# Nanobody swaps against the pilus assembly protein PilZ

This site on PilZ, a pilus assembly protein from Pseudomonadota, mixes greasy side chains with charged and polar groups across strands and loops. A binder has to cover the nonpolar surface while compensating any polar group that it cuts off from water.

Target sequence: MTIENENTSTSAQPDKRSEHRTPMKCKLKVSHPSIGDQIVTTRDISDGGVFLLTENIPMPPVGTVVQGQVQGMGETAPVLKMKIVRMEPAGIGLKFIS

Starting nanobody: AVQLQASGGGFVQPGGSLRLSCAASGFTFSFYNMGWFRQAPGKEREFVSAIFAVRGRPYYADSVKGRFTISRDNSKNTVYLQMNSLRAEDTATYYCAAALFGSILLNRPEYYDYWGQGTQVTVSS

Co-folded model of the target and the binder:
């Protein structure tokens, strides 16, 4: 069974003050032919996406699919597929796609 | 080594309640979405509930929505399933599972990286 978009707007969002947001700061190897392998740090992570601090690293444009792999977890960390959806001076926002 | 230890199962009458716990070790718990699945004898494993790693947003199968509540406590590396208004058809072995952040199809067992051994829930009068 395939879940349609985890963020479907069919219900009101719960009050976030009753739910602790855990900081998710990790190092991610981002890979794409235009940038090679780049080690970056996440600024923040949500259920469907991530913001990466990429200051001074040229990034491909919005719409580009890149791969990511969490570092420090061993050789078999799952590969993340992400699409760039936003660019800011400090970095890029990405949406998880698989 | 990664371990997911589910507990809290048992025998309960219809209408009763149970709280399942799943204690995790061997990986960075806060990086993982957590899910509960169940399997009755002769049936395929089915999705029950999941909770996202970052914002703790819960997700439920239609058959348990309104009766079950999933929660997590990252300080204890533990995910919980509060099961209320239990019915005979809830009888199953309940498994917890973990999937790295970025896995967005949390109702699909093939997207989970680690699995617990399960805890038995039996609902009968």
């Amino acid at each position: 069974m395939t879940i349609e978009n985890e963020n479907t707007s069919t219900s009101a969002q719960p009050d976030k003050r009753s739910e602790h947001r855990t900081p998710m700061k990790c190092k991610l190897k981002v890979s794409h032919p235009s940038i090679g392998d780049q080690i970056v740090t996440t600024r923040d992570i949500s259920d469907g996406g991530v913001f990466l601090l990429t200051e001074n690293i040229p990034m491909p444009p919005v719409g580009t699919v890149v791969q990511g792999q969490v570092q420090g977890m061993g050789e078999t960390a799952p590969v993340l597929k992400m699409k760039i959806v936003r660019m800011e001076p400090a970095g890029i926002g990405l949406k998880f796609i698989s | 080594a990664v371990q997911l230890q589910a507990s809290g199962g048992g025998f309960v009458q219809p209408g009763g309640s149970l709280r399942l716990s799943c204690a995790a070790s061997g990986f960075t718990f806060s990086f993982y979405n957590m899910g509960w699945f169940r399997q009755a004898p002769g049936k395929e494993r089915e999705f029950v509930s999941a909770i996202f790693a970052v914002r703790g947003r819960p997700y439920y199968a239609d058959s348990v929505k309104g009766r079950f509540t999933i929660s997590r406590d990252n300080s204890k590396n533990t995910v919980y399933l509060q099961m209320n208004s239990l019915r005979a058809e809830d009888t199953a072995t309940y498994y917890c599972a973990a999937a790295l952040f970025g896995s967005i199809l949390l109702n699909r067992p093939e997207y989970y990286d680690y699995w617990g051994q399960g805890t038995q829930v039996t609902v009968s009068s």

All structures and binding outcomes here were computed, not measured. Each trial made one or more swaps in the incumbent, the best nanobody so far, and was compared with it. Numbering is sequential along each chain and follows no antibody scheme. Residues belong to the nanobody unless marked as the target's.

## 1. L100F+L105R

In CDR3, L100 rested on target M73 and P78, while L105 had no lasting contact. The pair gave a predicted gain and became the incumbent. In a shifted pose, F100 also reached target V70 and L80, R105 met target S98, and I104 formed a backbone hydrogen bond with that serine. The larger ring probably covered the hydrophobic patch better, though this trial did not separate the swaps.

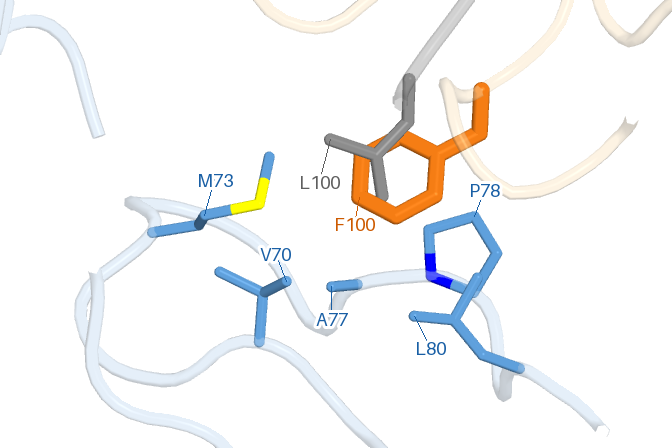
L100F beside target V70, M73, P78 and L80, with the old side chain gray, the new one orange and target residues blue. These views use one predicted model apiece and draw its polar contacts as dashes; the text follows the consensus of the predictions, so the two can differ.

## 2. F52L+F100N

F52 in CDR2 lay against target D47, and F100 covered target V70, M73, P78 and L80. Predicted affinity decreased sharply, and the incumbent stayed. The variant could not be placed reliably. A polar asparagine plausibly suited the greasy patch poorly, but F52L may have contributed.

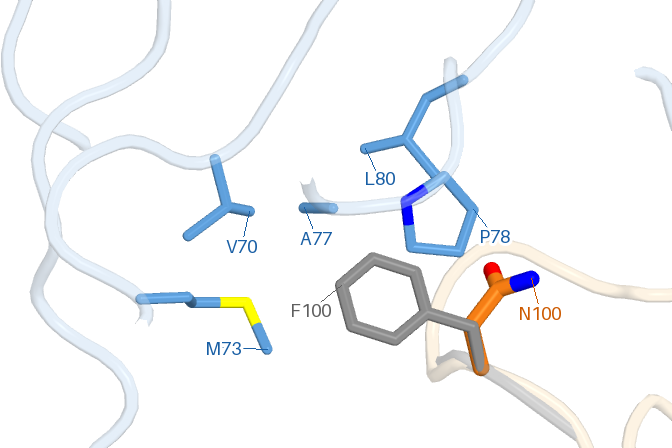
F100N laid onto the earlier pose, near target V70, M73, P78 and L80.

## 3. T28Y

T28 in CDR1 made no consistent contact with PilZ. Tyrosine was predicted to improve binding and was carried forward. The pose adjusted, with Y28 lying against target M73. Its longer, aromatic side chain likely reached a methionine that threonine could not.

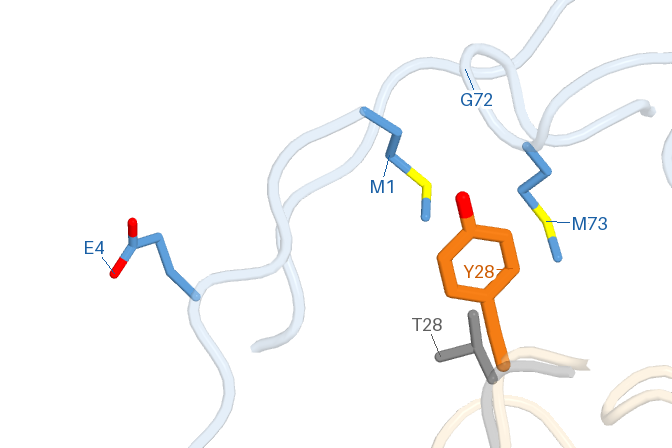
T28Y with target M1, E4, G72 and M73.

## 4. Y32I

Y32 in CDR1 only grazed target P78. The swap brought a large predicted loss and was dropped. No dependable pose emerged, and so light a contact does not explain the result. The tyrosine may have supported the nanobody's own loops.

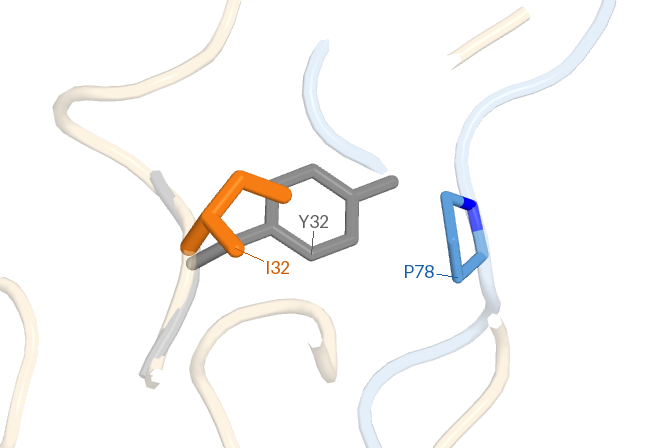
Y32I laid onto the earlier pose, beside target P78.

## 5. F31M+Y32K

F31 in CDR1 touched target M1, M24, V70 and M73, while Y32 brushed target P78. Together the swaps were expected to hurt badly, and neither was kept. M31 held only target M24 and M73, and K32 formed a salt bridge with target E75. As the pose moved, F100 traded target M73 and L80 for target E75 and A77. The new ion pair apparently could not repay the disturbed hydrophobic packing.

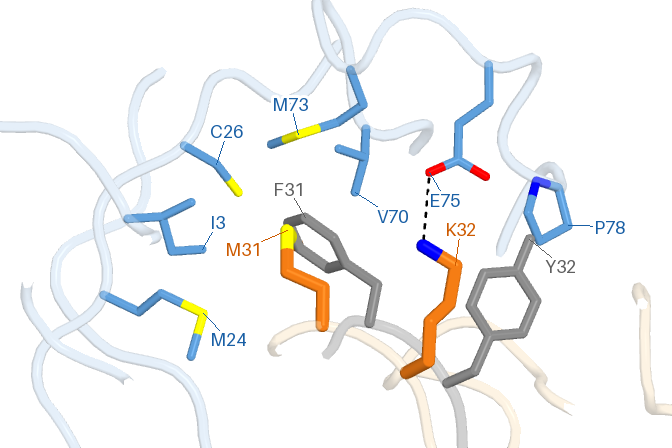
F31M+Y32K with target M24, V70, M73, E75 and P78.

## 6. F100L

F100, then against target M73, P78 and L80, was returned to leucine. This was predicted to impair binding severely, so phenylalanine stayed. Leucine touched the same residues, but the pose shifted and CDR1 rearranged its contacts, with F31 leaving target M73. This single swap supported a role for F100 in the gain of trial 1, probably because the broad ring filled the patch more fully.

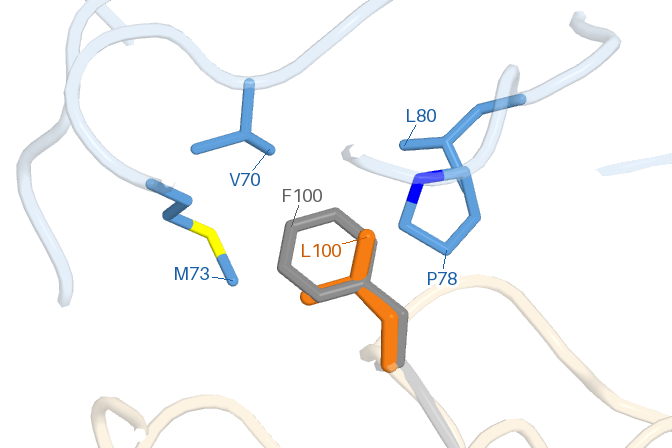
F100L with the old binder laid onto the new pose, among target V70, M73, P78 and L80.

## 7. F52E

The ring of F52 leaned on target D47. Glutamate caused a large predicted loss and was rejected. The modelled complex was uncertain, but repulsion between neighboring carboxylates is a likely cause.

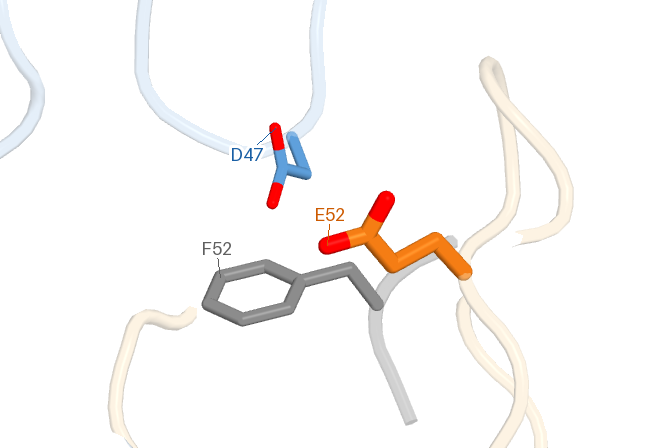
F52E beside target D47.

## 8. V54L+F100V

V54 in CDR2 sat on the target strand residues I45 and S46, and F100 on target M73, P78 and L80. Predicted affinity fell steeply, leaving the incumbent in place. No trustworthy pose was obtained. Valine probably underfilled the space at position 100, and leucine may have crowded the strand, but their effects were not separated.

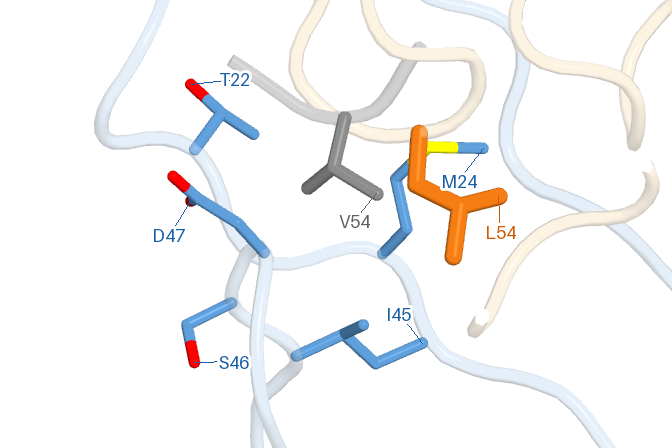
V54L with target M24, I45, S46 and D47.

## 9. G102M

G102 in CDR3 lay just within reach of target L80, F96 and S98. Methionine was predicted to be very harmful and was discarded. The binding geometry was left unresolved. There may have been no room for a side chain, or the loop may have needed backbone angles that favor glycine.

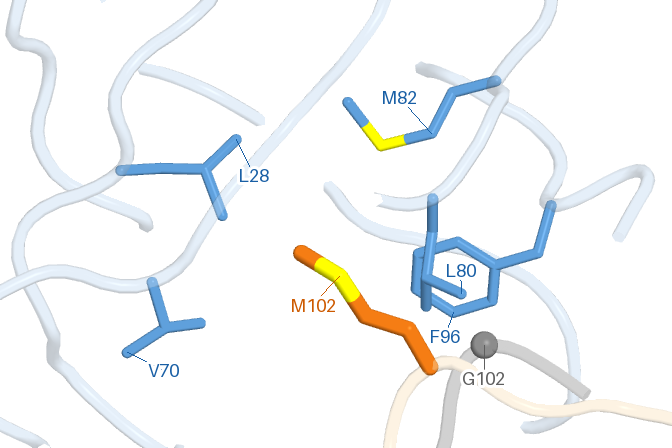
G102M with target V70, L80, M82 and F96.

## 10. G56A+G102E

G56 in CDR2 skimmed target D47, as G102 did target L80, F96 and S98. A large predicted loss followed, and both glycines were retained. The variant had no convincing placement. This fitted a need for glycine at position 102, although a cost from G56A could not be excluded.

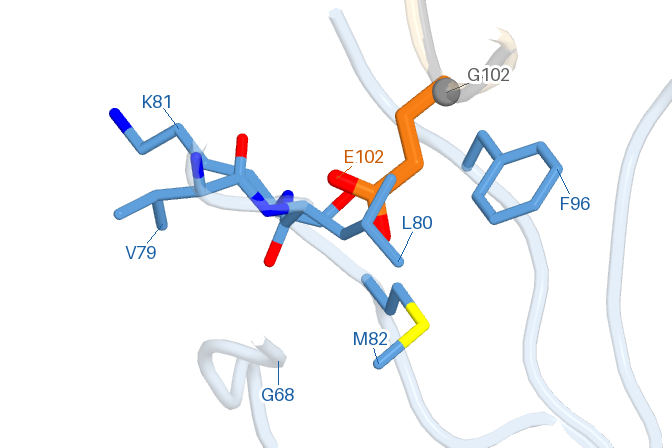
G102E laid onto the earlier pose, near target L80, K81, M82 and F96.

## 11. F101K

F101 in CDR3 nestled among the target strand residues I45, V70, L80 and F96. Lysine was expected to hurt greatly and was not adopted. No reliable complex was predicted. The swap presumably removed a well-fitted ring and put a charge where nonpolar neighbors could not stabilize it.

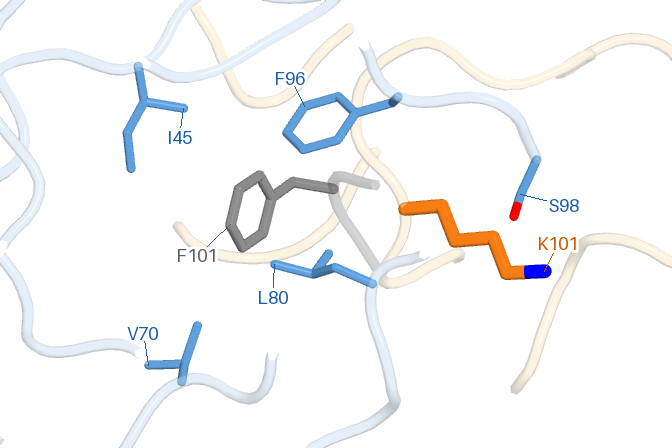
F101K laid onto the earlier pose, among target I45, V70, L80 and F96.

## 12. R105N

R105 lay against S98, the target's C-terminal residue. Predicted affinity decreased, so arginine remained. In a shifted pose, N105 still touched that serine and added hydrogen bonds to its backbone, so the contacts do not explain the loss. Arginine's reach or its attraction to the terminal carboxylate may have mattered in this incumbent.

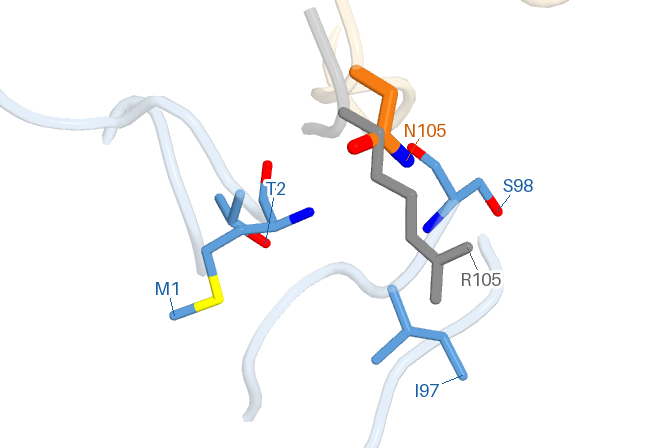
R105N with target M1, T2, I97 and S98.

## 13. I104P

I104 in CDR3 touched target F96 and shared a backbone hydrogen bond with target S98. Proline was predicted to impair binding greatly and was set aside. P104 rested on target S98 without that bond or the contact with target F96, and R105 lost its packing too. Proline lacks an amide hydrogen and restricts the backbone, which likely disrupted the pairing.

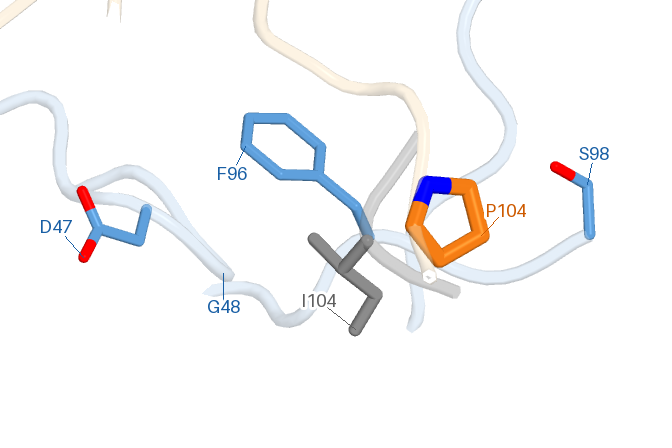
I104P with target D47, G48, F96 and S98.

## 14. F52T+R55S

F52 and R55 in CDR2 both touched target D47. R55 also bonded to it through the backbone and pressed against the like-charged target R21. The result was a predicted gain and a new incumbent. T52 and S55 each added hydrogen bonding to target D47, and T52 reached target I3. The shifted pose cost R57 its salt bridge to target D47 and R105 its packing on target S98. Small hydroxyl side chains probably suited the aspartate, and removing arginine may have eased repulsion, but neither swap was tested alone.

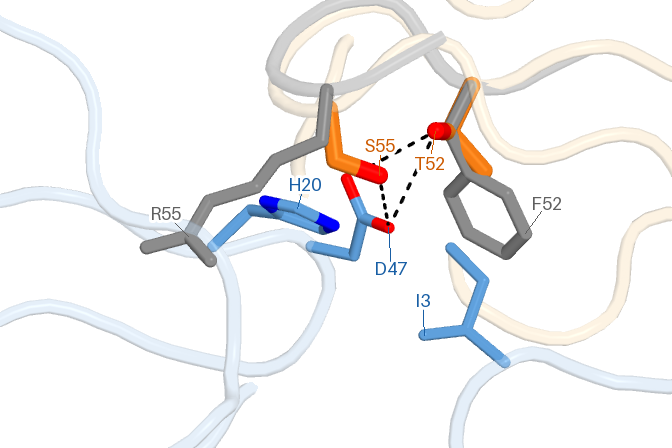
F52T+R55S with the old binder laid onto the new pose, near target I3, H20 and D47.

## 15. T52K+Y59F

T52 was hydrogen-bonded to target D47, and both it and Y59 in CDR2 touched target I3. The pair was predicted to be harmful and was not kept. K52 stayed against target D47 without a hydrogen bond or salt bridge, neither new residue held target I3, and I104 lost its backbone bond to target S98. Opposite charge seemed a poor substitute for a short, well-placed hydroxyl, though Y59F may have shared the blame.

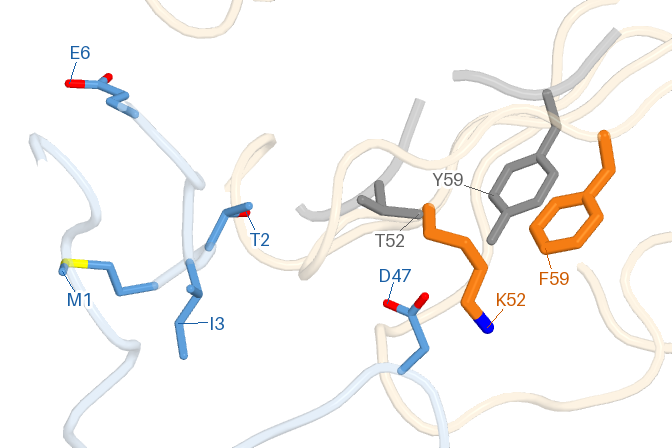
T52K+Y59F with target I3, E6 and D47.

## 16. I104Q+R105N

I104 made backbone hydrogen bonds with target I3 and S98 and touched target F96, while R105 now only brushed the target's chain ends. Predicted affinity was essentially unchanged, and the incumbent stood. Q104 kept the interactions with target F96 and S98, lost the bond to target I3 and gained one to the backbone of target D47. N105 had no stable partner. Position 104 seemed to depend more on its backbone than on a greasy side chain, and R105 may have had less to lose than in trial 12. The swaps could also have offset each other.

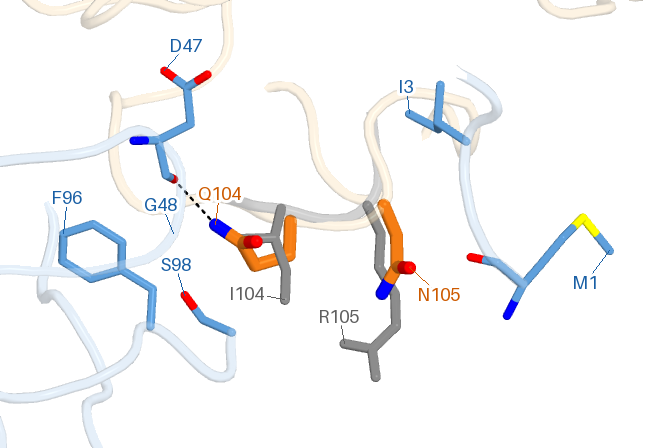
I104Q+R105N with the old binder laid onto the new pose, near target I3, D47, F96 and S98.

## 17. V54I+R105L

V54 lay across target I45, S46 and D47, and R105 lightly touched target M1, T2, I97 and S98. These swaps gave a predicted loss and were dropped. I54 kept the same partners in a shifted pose, and L105 made no persistent contact. Crowding at position 54 or the lost charge at 105 could be responsible, but the contacts do not settle it.

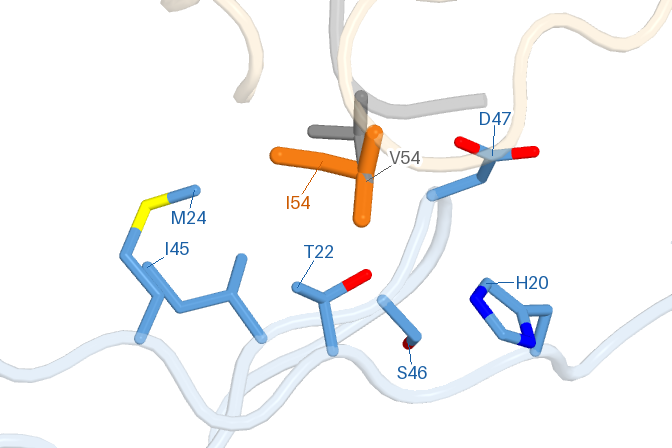
V54I with target M24, I45, S46 and D47.

## 18. S55G+N107G

S55 was hydrogen-bonded to target D47, and N107 in CDR3 lay on target M1, pairing with its backbone. Predicted affinity decreased greatly, so the incumbent was retained. Neither glycine held on to PilZ. T52 lost its bond to target D47 and F31 left target V70, although R57 regained its salt bridge and Y28 bonded to the backbone of target M73. Lost polar anchors and looser loops probably outweighed those additions.

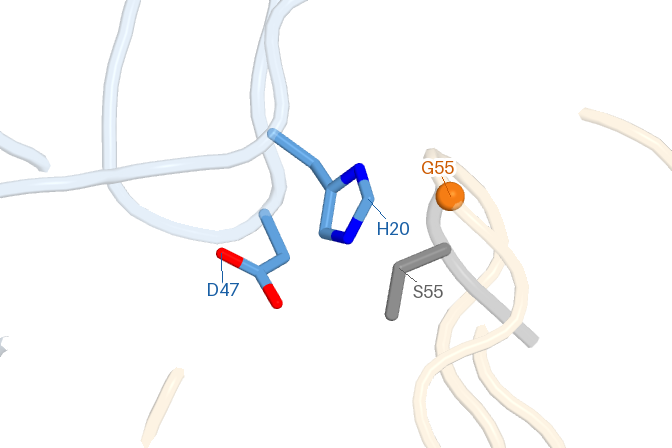
S55G with target H20 and D47.

## The best design

The best design came from trial 14 and carried T28Y+F52T+R55S+L100F+L105R, a large predicted gain over the start.

Final nanobody: AVQLQASGGGFVQPGGSLRLSCAASGFYFSFYNMGWFRQAPGKEREFVSAITAVSGRPYYADSVKGRFTISRDNSKNTVYLQMNSLRAEDTATYYCAAAFFGSIRLNRPEYYDYWGQGTQVTVSS

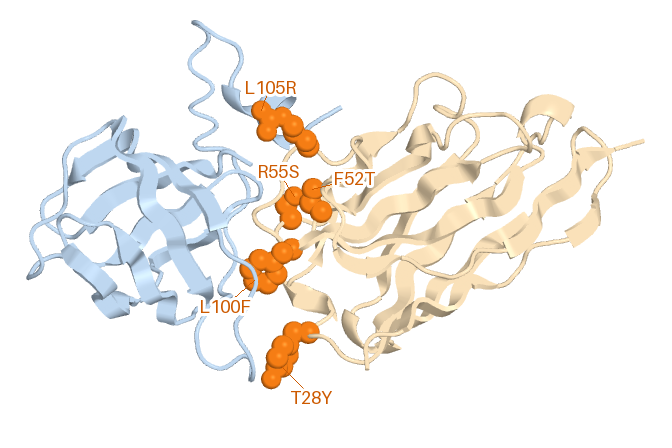
The final complex, with PilZ pale blue, the nanobody pale orange and side chains that differ from the start as orange spheres.

## What PilZ wants from a binder

The predictions favored aromatic rings on the hydrophobic face. In the confidently modelled final complex, F101 sat among target I45, V70, L80 and F96, and F100 covered target V70, M73, P78 and L80. Y28 and F31 extended that cover around target M73, while the compact V54 fitted against target I45 and S46.

Around target D47, the favored combination was small hydrogen-bonding side chains, T52 with S55. The target's chain ends were held by backbone bonds from I104 and N107, with Y59 and L106 against target I3 and Y111 against target S98. Y32 and G102 were worth keeping despite their faint contacts.

The predictions argued against smaller side chains at nanobody position 100, lysine at 101, bulk at 102, proline at 104 and an acid at 52. New salt bridges or hydrogen bonds did not by themselves signal a predicted gain, particularly when existing packing was lost.